The target was a protein from Opitutaceae annotated as a polyketide cyclase / dehydrase and lipid transport protein, possibly a single domain of it. The site combined strands and loops with one edge of a helix, and the binder was a nanobody, numbered here sequentially along its chain.

Target sequence: MQTRLLTLTLAAPRATAFNFLADIENLPAWTGGLCEWVELHREGWWAYTALGELAVETKVDDIAGVIDLSLRHVSGWSLVIPLRVRSDGEGGALVHAACRQTAGLTDEHYERLFEALLTGLRELPAQLHPELAVA

Starting nanobody: QVQLVESGGGLVQAGGSLRLSCGASGTSFKLFEMGWYRQASGKQRELVASITSGGFANYADSVKGRFTISRDNAKNTVYLQMNSLKPEDTAVYYCKAIFLAGRRRSEYWGQGTQVTVSS

Predicted starting complex, target first:
């Protein structure tokens, strides 16, 4: 079982970065093409992804800068992606993500997920501040 | 508008093998997520295996290592290879197709094929 860590710095303020990442409707924008779209059903949020249809939950604490994203497939596997968002002290934000392989998630599933998240998080500065994006 | 026809079910002794096939009619098979569900008498229908349009497979814990789902987009067919069959695998097996394009979700079901595993 593996855990891989990603750290990203942003020019965007902490609150901007936190609110963007905490909003389930933004999953397609920052998960590197993994998630095509999301939909709210009576039982909660669902994500339609290259890995299948996943039930989505978030647990957030704005003060602590915590976003714990949970994705669950009906076959039984699940995925938890802890995100932490902090001020960088200079008006920007620091984002930490842990990509944790849980029991029941195959190495192939995990590699596909990690590559998508890595790609999507690297594009995050352009998503938040398009006019500040580096060419 | 999609029709699914299962075949390959039957009676088999425990420890034996069967291969189920599901032929799909209609357009755009390669865009569908395909799956197999089963329903034993008196029980709820449950997922057995699914395979996304890109070939990513998911399996129920009860069948991992024994069953394999695969697809042949040229033949518009999805397969379930079932090995090391047990009496508890006895059920009607249904083919399912899910279309997920343009923020639309449609699902289609086959009529089912009986699999009976004797002791």
């Amino acid at each position: 079982m593996q855990t891989r860590l990603l750290t990203l710095t942003l020019a965007a303020p902490r609150a901007t970065a936190f609110n963007f990442l905490a909003d389930i409707e933004n999953l397609p924008a920052w998960t590197g093409g993994l998630c095509e779209w999301v939909e709210l059903h009576r039982e909660g949020w669902w994500a339609y992804t290259a890995l299948g249809e996943l039930a989505v939950e978030t647990k957030v604490d704005d003060i602590a800068g915590v976003i714990d994203l949970s994705l669950r497939h009906v076959s039984g596997w699940s995925l938890v992606i802890p995100l932490r968002v902090r001020s960088d002290g200079e008006g920007g934000a620091l984002v930490h993500a842990a990509c944790r392989q849980t029991a029941g998630l195959t190495d192939e599933h995990y590699e596909r997920l990690f590559e998508a998240l890595l790609t999507g998080l690297r594009e995050l500065p352009a998503q938040l501040h398009p006019e500040l994006a580096v060419a | 508008q999609v029709q699914l026809v299962e075949s390959g079910g039957g009676l088999v002794q425990a420890g034996g093998s069967l291969r189920l096939s599901c032929g799909a009619s209609g357009t755009s098979f390669k865009l569908f997520e395909m799956g197999w569900y089963r329903q034993a008498s008196g029980k709820q229908r449950e997922l057995v295996a699914s395979i996304t349009s890109g070939g990513f497979a998911n399996y129920a814990d009860s069948v991992k290592g024994r069953f394999t789902i695969s697809r042949d987009n040229a033949k518009n067919t999805v397969y379930l290879q079932m090995n090391s069959l047990k009496p508890e695998d006895t059920a009607v097996y249904y083919c399912k197709a899910i279309f997920l394009a343009g923020r639309r979700r449609s699902e289609y079901w086959g009529q089912g094929t009986q699999v009976t595993v004797s002791s």

All structures and effects described here came from computation, and none was measured at the bench. Each mutant was compared with the parent, the best design up to that point.

The first mutant combined p.Thr52Ser and p.Tyr59Trp in CDR2, where the threonine grazed the target's Ala50–Gly52 loop and the tyrosine brushed its Ser75. The pair was predicted to be harmful. No reliable pose emerged, and such faint original contacts did not explain why.

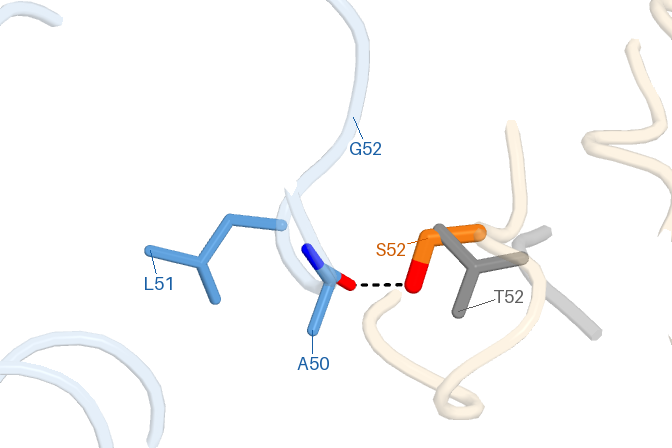
The p.Thr52Ser change beside target Ala50, Leu51 and Gly52, with the old side chain gray, the new one orange and target residues blue. In every panel, a dashed line is a polar contact in that particular model; the discussion ignores those that don't recur across predictions.

Next, p.Tyr59Trp was paired with p.Phe56Arg, which replaced a CDR2 ring lying against target Leu51 and His109. The modelled interface deteriorated sharply, and the binder could not be placed with confidence. Putting a charge against leucine may have been costly, although the tryptophan was common to both unsuccessful mutants.

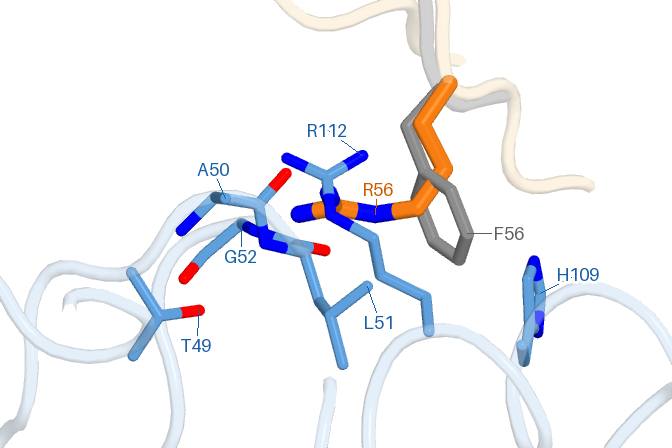
The p.Phe56Arg change, overlaid on the parent's pose, near target Leu51, His109 and Arg112.

In CDR1, p.Phe32Ile replaced a ring that had no consistent contact with the target. This was predicted to be helpful, and the mutant became the parent. Ile32 packed against target Tyr48 and Gly52. Nearby, binder Lys30 formed a salt bridge with target Glu36 and binder Glu33 hydrogen-bonded to the target's Glu53 backbone, while binder Asn58 lost its bond to the target's Leu51 backbone. The smaller side chain probably let CDR1 settle closer.

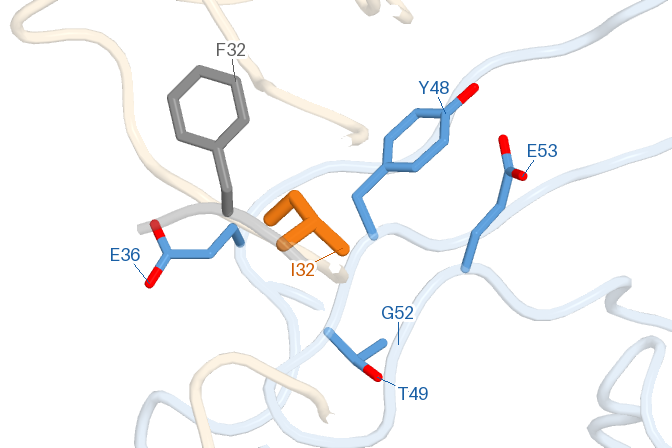
The p.Phe32Ile change, with the old binder overlaid on the new pose, near target Glu36, Tyr48, Gly52 and Glu53.

The following mutant carried p.Gly54Asp in CDR2 and p.Arg105Pro in CDR3. The glycine had made backbone hydrogen bonds to target Ala50 and Arg112, and the arginine had lain on target Tyr48 and paired with Glu53. The modelled interface improved, so both changes were kept. Asp54 formed a salt bridge with target Arg112, and Pro105 packed on target Trp37, Glu39 and Tyr48. Binder Lys96 took over the bridge to target Glu53, though binder Glu107 now also lay near that acid. Either the new charge pairing or proline's fit against aromatic rings could have driven the gain.

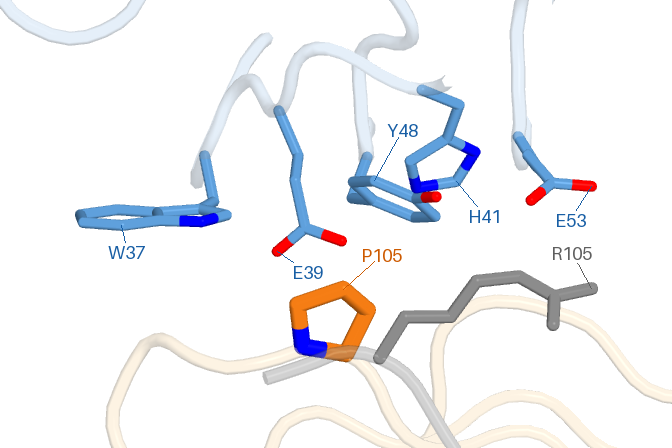
The p.Arg105Pro change among target Trp37, Glu39, Tyr48 and Glu53.

Then came p.Ser50Gln with p.Phe56Thr, both in CDR2. The serine just reached target His73, while the phenylalanine now nestled among target Leu51, Trp77, Leu105 and His109. Together they were predicted to be very harmful, leaving no dependable pose. Threonine may have underfilled the hydrophobic patch, or glutamine may have crowded the histidine.

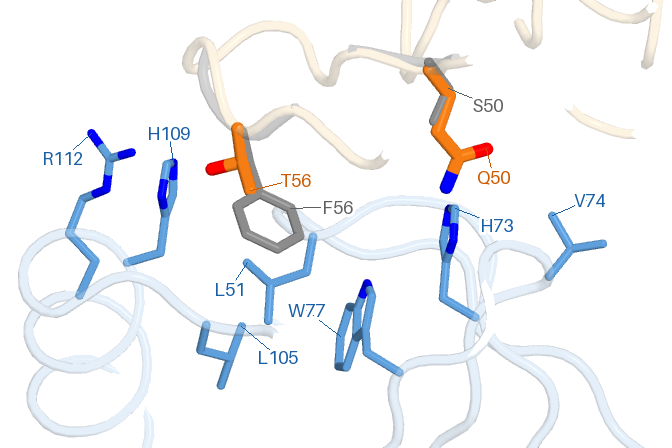
The p.Phe56Thr and p.Ser50Gln changes, overlaid on the parent's pose, near target Leu51, His73, Trp77 and His109.

The single change p.Ala57Thr altered a CDR2 residue that by now made no lasting target contact. It was predicted to be harmless but brought no gain, and the parent stayed. Thr57 likewise remained clear of the target, although its neighbour Asn58 picked up a hydrogen bond to target Ser75.

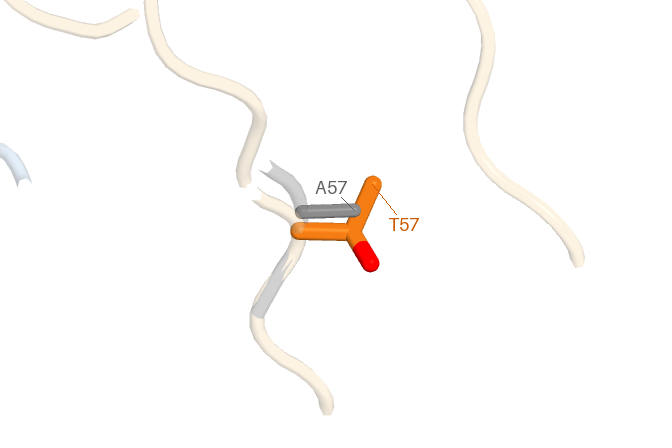
The p.Ala57Thr change, with no target residue close enough to be drawn.

Another mutant joined p.Phe56Met, at the patch around target Leu51 and Trp77, to p.Leu100Arg, where the CDR3 leucine rested on target Glu36 and Tyr48. The modelled interface deteriorated. Met56 retained the ring's partners, and binder Arg100 and Arg104 formed salt bridges with target Glu36 and Glu39, respectively, but binder Pro105 lost touch with the latter. Exposed salt bridges perhaps could not repay the loss of snug nonpolar packing.

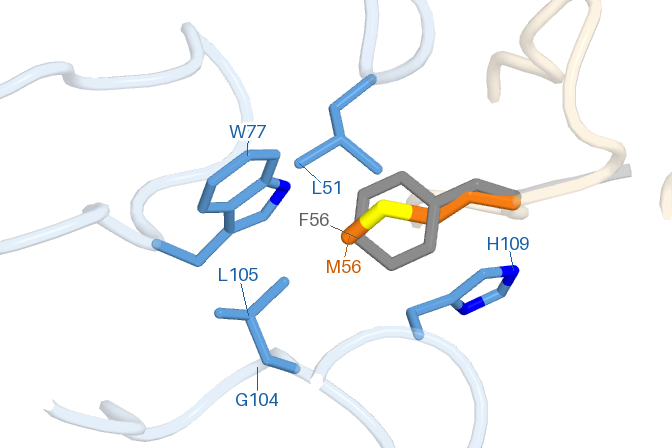
The p.Phe56Met change amid target Leu51, Trp77, Leu105 and His109.

With p.Ile98Asp, the change fell on a CDR3 side chain packed against target Tyr48 and Glu53. A large deterioration of the modelled interface followed. Asp98 gave up that packing and set a negative charge beside target Glu53, so lost hydrophobic contact and repulsion probably both contributed.

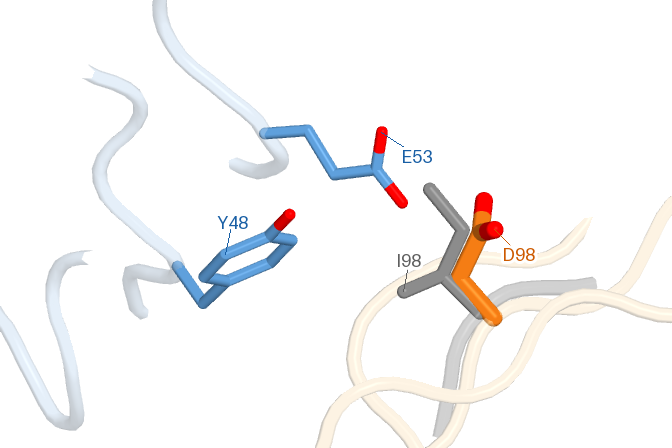
The p.Ile98Asp change beside target Tyr48 and Glu53.

The changes p.Asn58Gln and p.Arg104Gly were made together. The CDR2 asparagine hydrogen-bonded to target His73 and Trp77, whereas the CDR3 arginine had no stable partner. This combination was predicted to be helpful and became the parent. Gln58 packed along target His73, Ser75 and Trp77 and hydrogen-bonded to the serine, while Gly104 only skimmed target Trp37. Binder Asp54 also gained a backbone bond to target His109. Glutamine's longer reach may have suited this surface, or glycine may have eased the CDR3 turn.

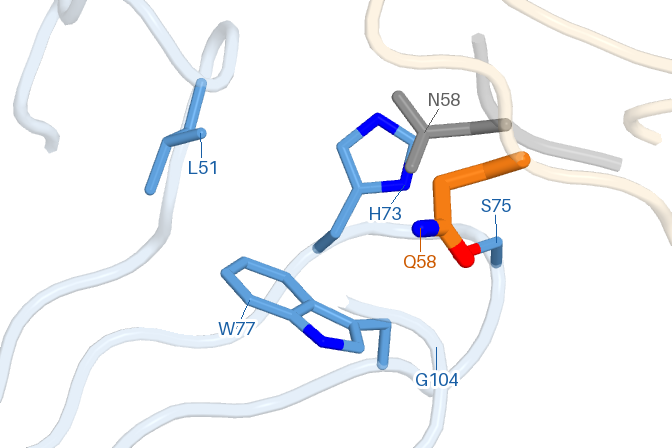
The p.Asn58Gln change near target His73, Ser75 and Trp77.

In this parent, the threonine replaced by p.Thr52Leu hydrogen-bonded to the target's Ala50 backbone and leaned on Leu51. The change was predicted to be harmful. Leu52 kept the packing but had no hydroxyl for the bond, and binder Phe56 lost contact with target Leu51 and Trp77, suggesting that the extra bulk displaced it.

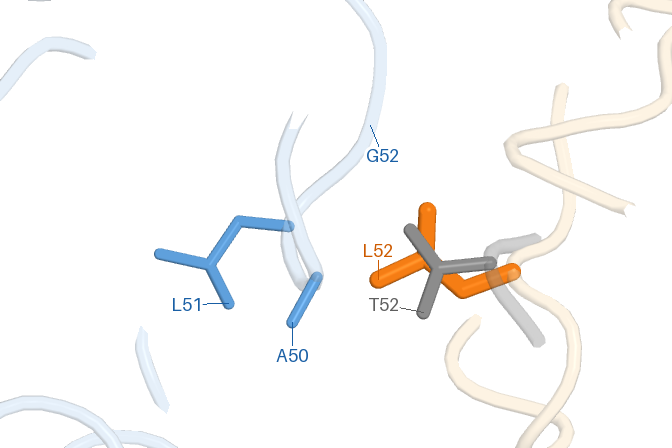
The p.Thr52Leu change against target Ala50, Leu51 and Gly52.

Within CDR3, p.Leu100Ile accompanied p.Gly104Ser. The leucine lay against target Glu36 and Trp37, and the glycine grazed that same tryptophan. Here the modelled interface deteriorated. Both new side chains made only glancing contacts, Ile100 with target Trp37 and Tyr48, and Ser104 with target Trp37 and Glu39. Isoleucine's earlier branch may have cost it reach, though the serine could have shared the blame.

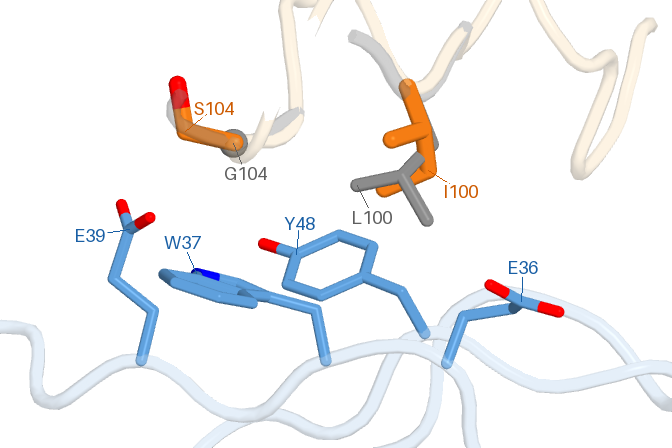
The p.Leu100Ile and p.Gly104Ser changes near target Glu36, Trp37, Glu39 and Tyr48.

Back in CDR2, p.Gly55Thr added a side chain where glycine had scarcely met target His109. The modelled interface was essentially unchanged, and the parent was retained. Thr55 touched the histidine just as lightly, as might be expected at the rim of the site.

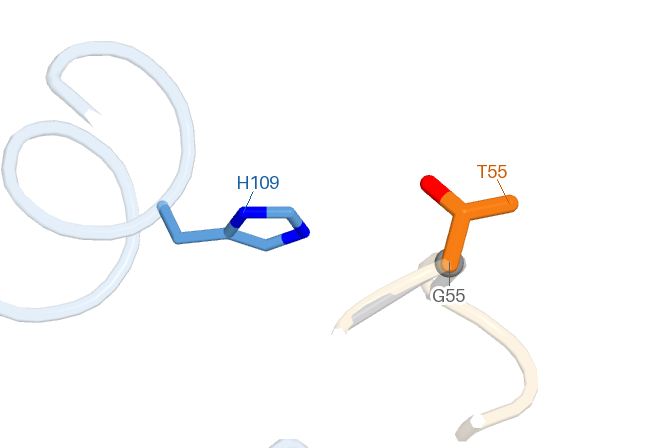
The p.Gly55Thr change beside target His109.

The next pair was p.Phe56Trp and p.Pro105Arg. The phenylalanine contacted target Leu51, Trp77, Gly104, Leu105 and His109, and the proline sat on target Trp37, Glu39 and Tyr48. The prediction was strongly harmful. Trp56 kept most partners and hydrogen-bonded to the target's Gly104 backbone, but the backbone bonds from binder positions 54 and 56 to target His109 disappeared. Arg105 bonded to target Glu39 and Tyr48 yet no longer packed on Trp37. The larger ring may have shifted CDR2, and the arginine may have loosened CDR3.

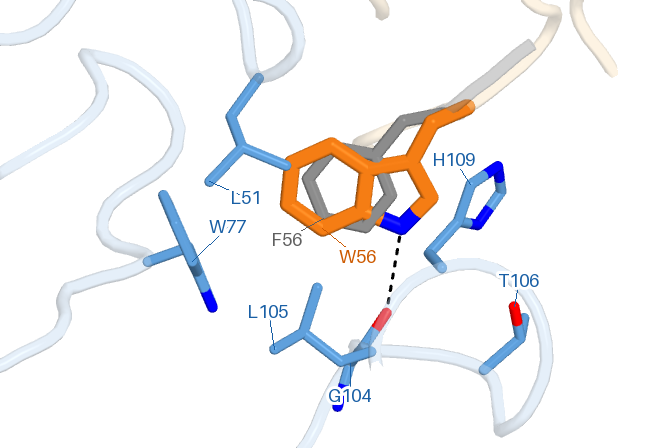
The p.Phe56Trp change among target Leu51, Trp77, Gly104, Leu105 and His109.

Combining p.Thr52Asn with p.Ile98His altered both the threonine bonded to the target's Ala50 backbone and the isoleucine on target Tyr48 and Glu53. The modelled interface deteriorated severely, with no trustworthy pose to inspect. Both positions seemed to demand a particular shape, as earlier replacements had suggested, but their effects could not be separated.

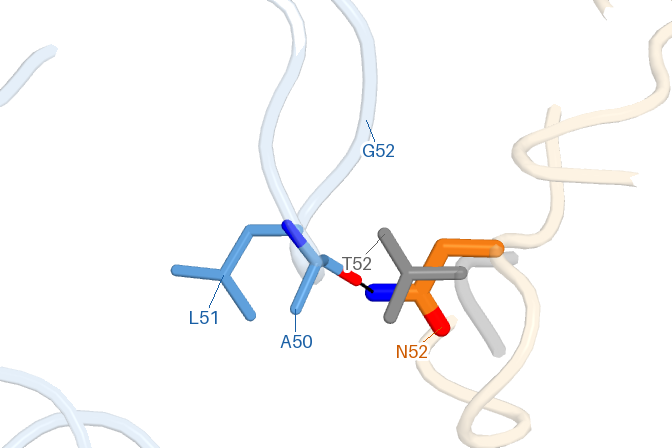
The p.Thr52Asn change near target Ala50, Leu51 and Gly52.

The change p.Ser50Gln returned, this time with p.Arg103Met. The serine now hydrogen-bonded to target His73, and the CDR3 arginine lightly touched target Trp37. This mutant was predicted to be very harmful and yielded no convincing pose. With both Gln50 mutants faring so badly, crowding near the histidine was a plausible cause, though glutamine was never tested alone.

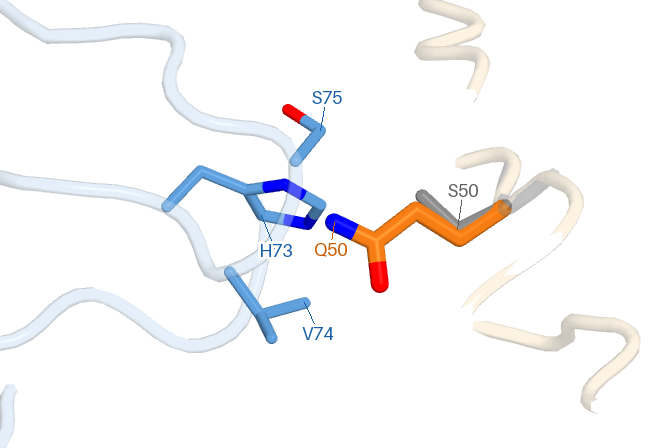
The p.Ser50Gln change, overlaid on the parent's pose, near target His73, Val74 and Ser75.

In CDR3, p.Ile98Pro and p.Leu100Arg replaced the isoleucine on target Tyr48 and Glu53 and the leucine on target Glu36 and Trp37. The modelled interface deteriorated greatly. Pro98 kept the same partners, but Arg100 packed only on the tryptophan and formed no salt bridge. CDR1 contacts also shifted, bringing binder Glu33 near the like charge of target Glu53. Proline may have distorted CDR3 and disturbed the adjoining loop.

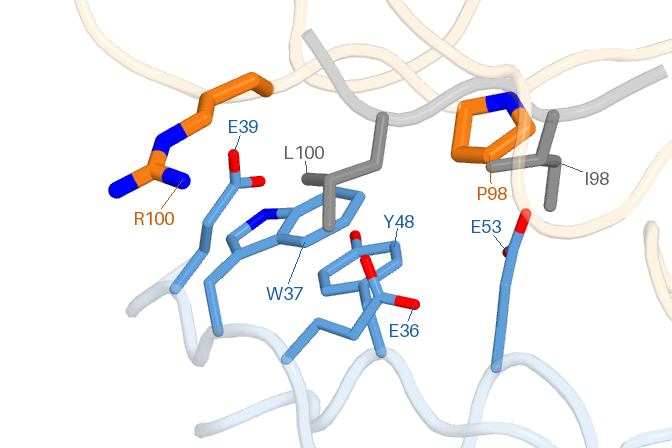
The p.Ile98Pro and p.Leu100Arg changes near target Glu36, Trp37, Tyr48 and Glu53.

The best design therefore carried p.Phe32Ile, p.Gly54Asp, p.Asn58Gln, p.Arg104Gly and p.Arg105Pro. Its predicted interface was confidently modelled and far better than the starting one.

Final nanobody: QVQLVESGGGLVQAGGSLRLSCGASGTSFKLIEMGWYRQASGKQRELVASITSDGFAQYADSVKGRFTISRDNAKNTVYLQMNSLKPEDTAVYYCKAIFLAGRGPSEYWGQGTQVTVSS

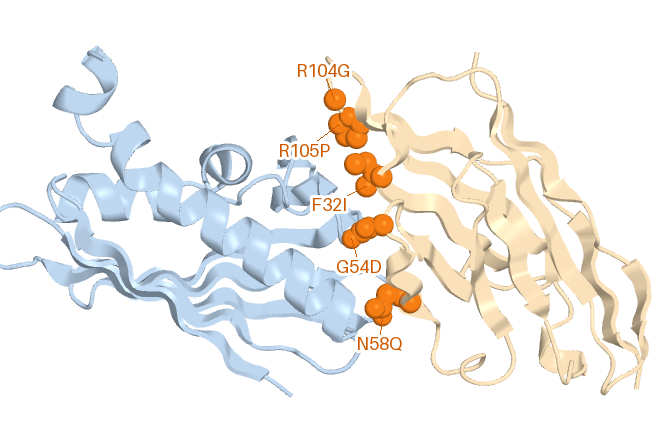
The whole final complex, with the target pale blue, the binder pale orange and side chains that differ from the start as orange spheres.

Overall, the predictions favored nonpolar packing in two regions. In one, binder Phe56 lay among target Leu51, Trp77, Leu105 and His109; no mutant replacing it did as well, although each carried a second change. In the other, binder Ile98, Leu100 and Pro105 covered target Trp37 and Tyr48, with the compact Ile32 nearby on target Gly52.

Around these regions, the models favored small hydroxyl side chains in binder Ser50 and Thr52, bonded to target His73 and the Ala50 backbone respectively, and the longer amide of binder Gln58 reaching target Ser75. Complementary charges completed the interface, with binder Asp54 facing target Arg112, and binder Lys30 and Lys96 facing target Glu36 and Glu53. Binder positions 55 and 57 tolerated threonine without benefit. The predictions argued against an acid at binder position 98, extra bulk at 50 or 52, and trading well-packed nonpolar side chains for arginine, even where a salt bridge could form.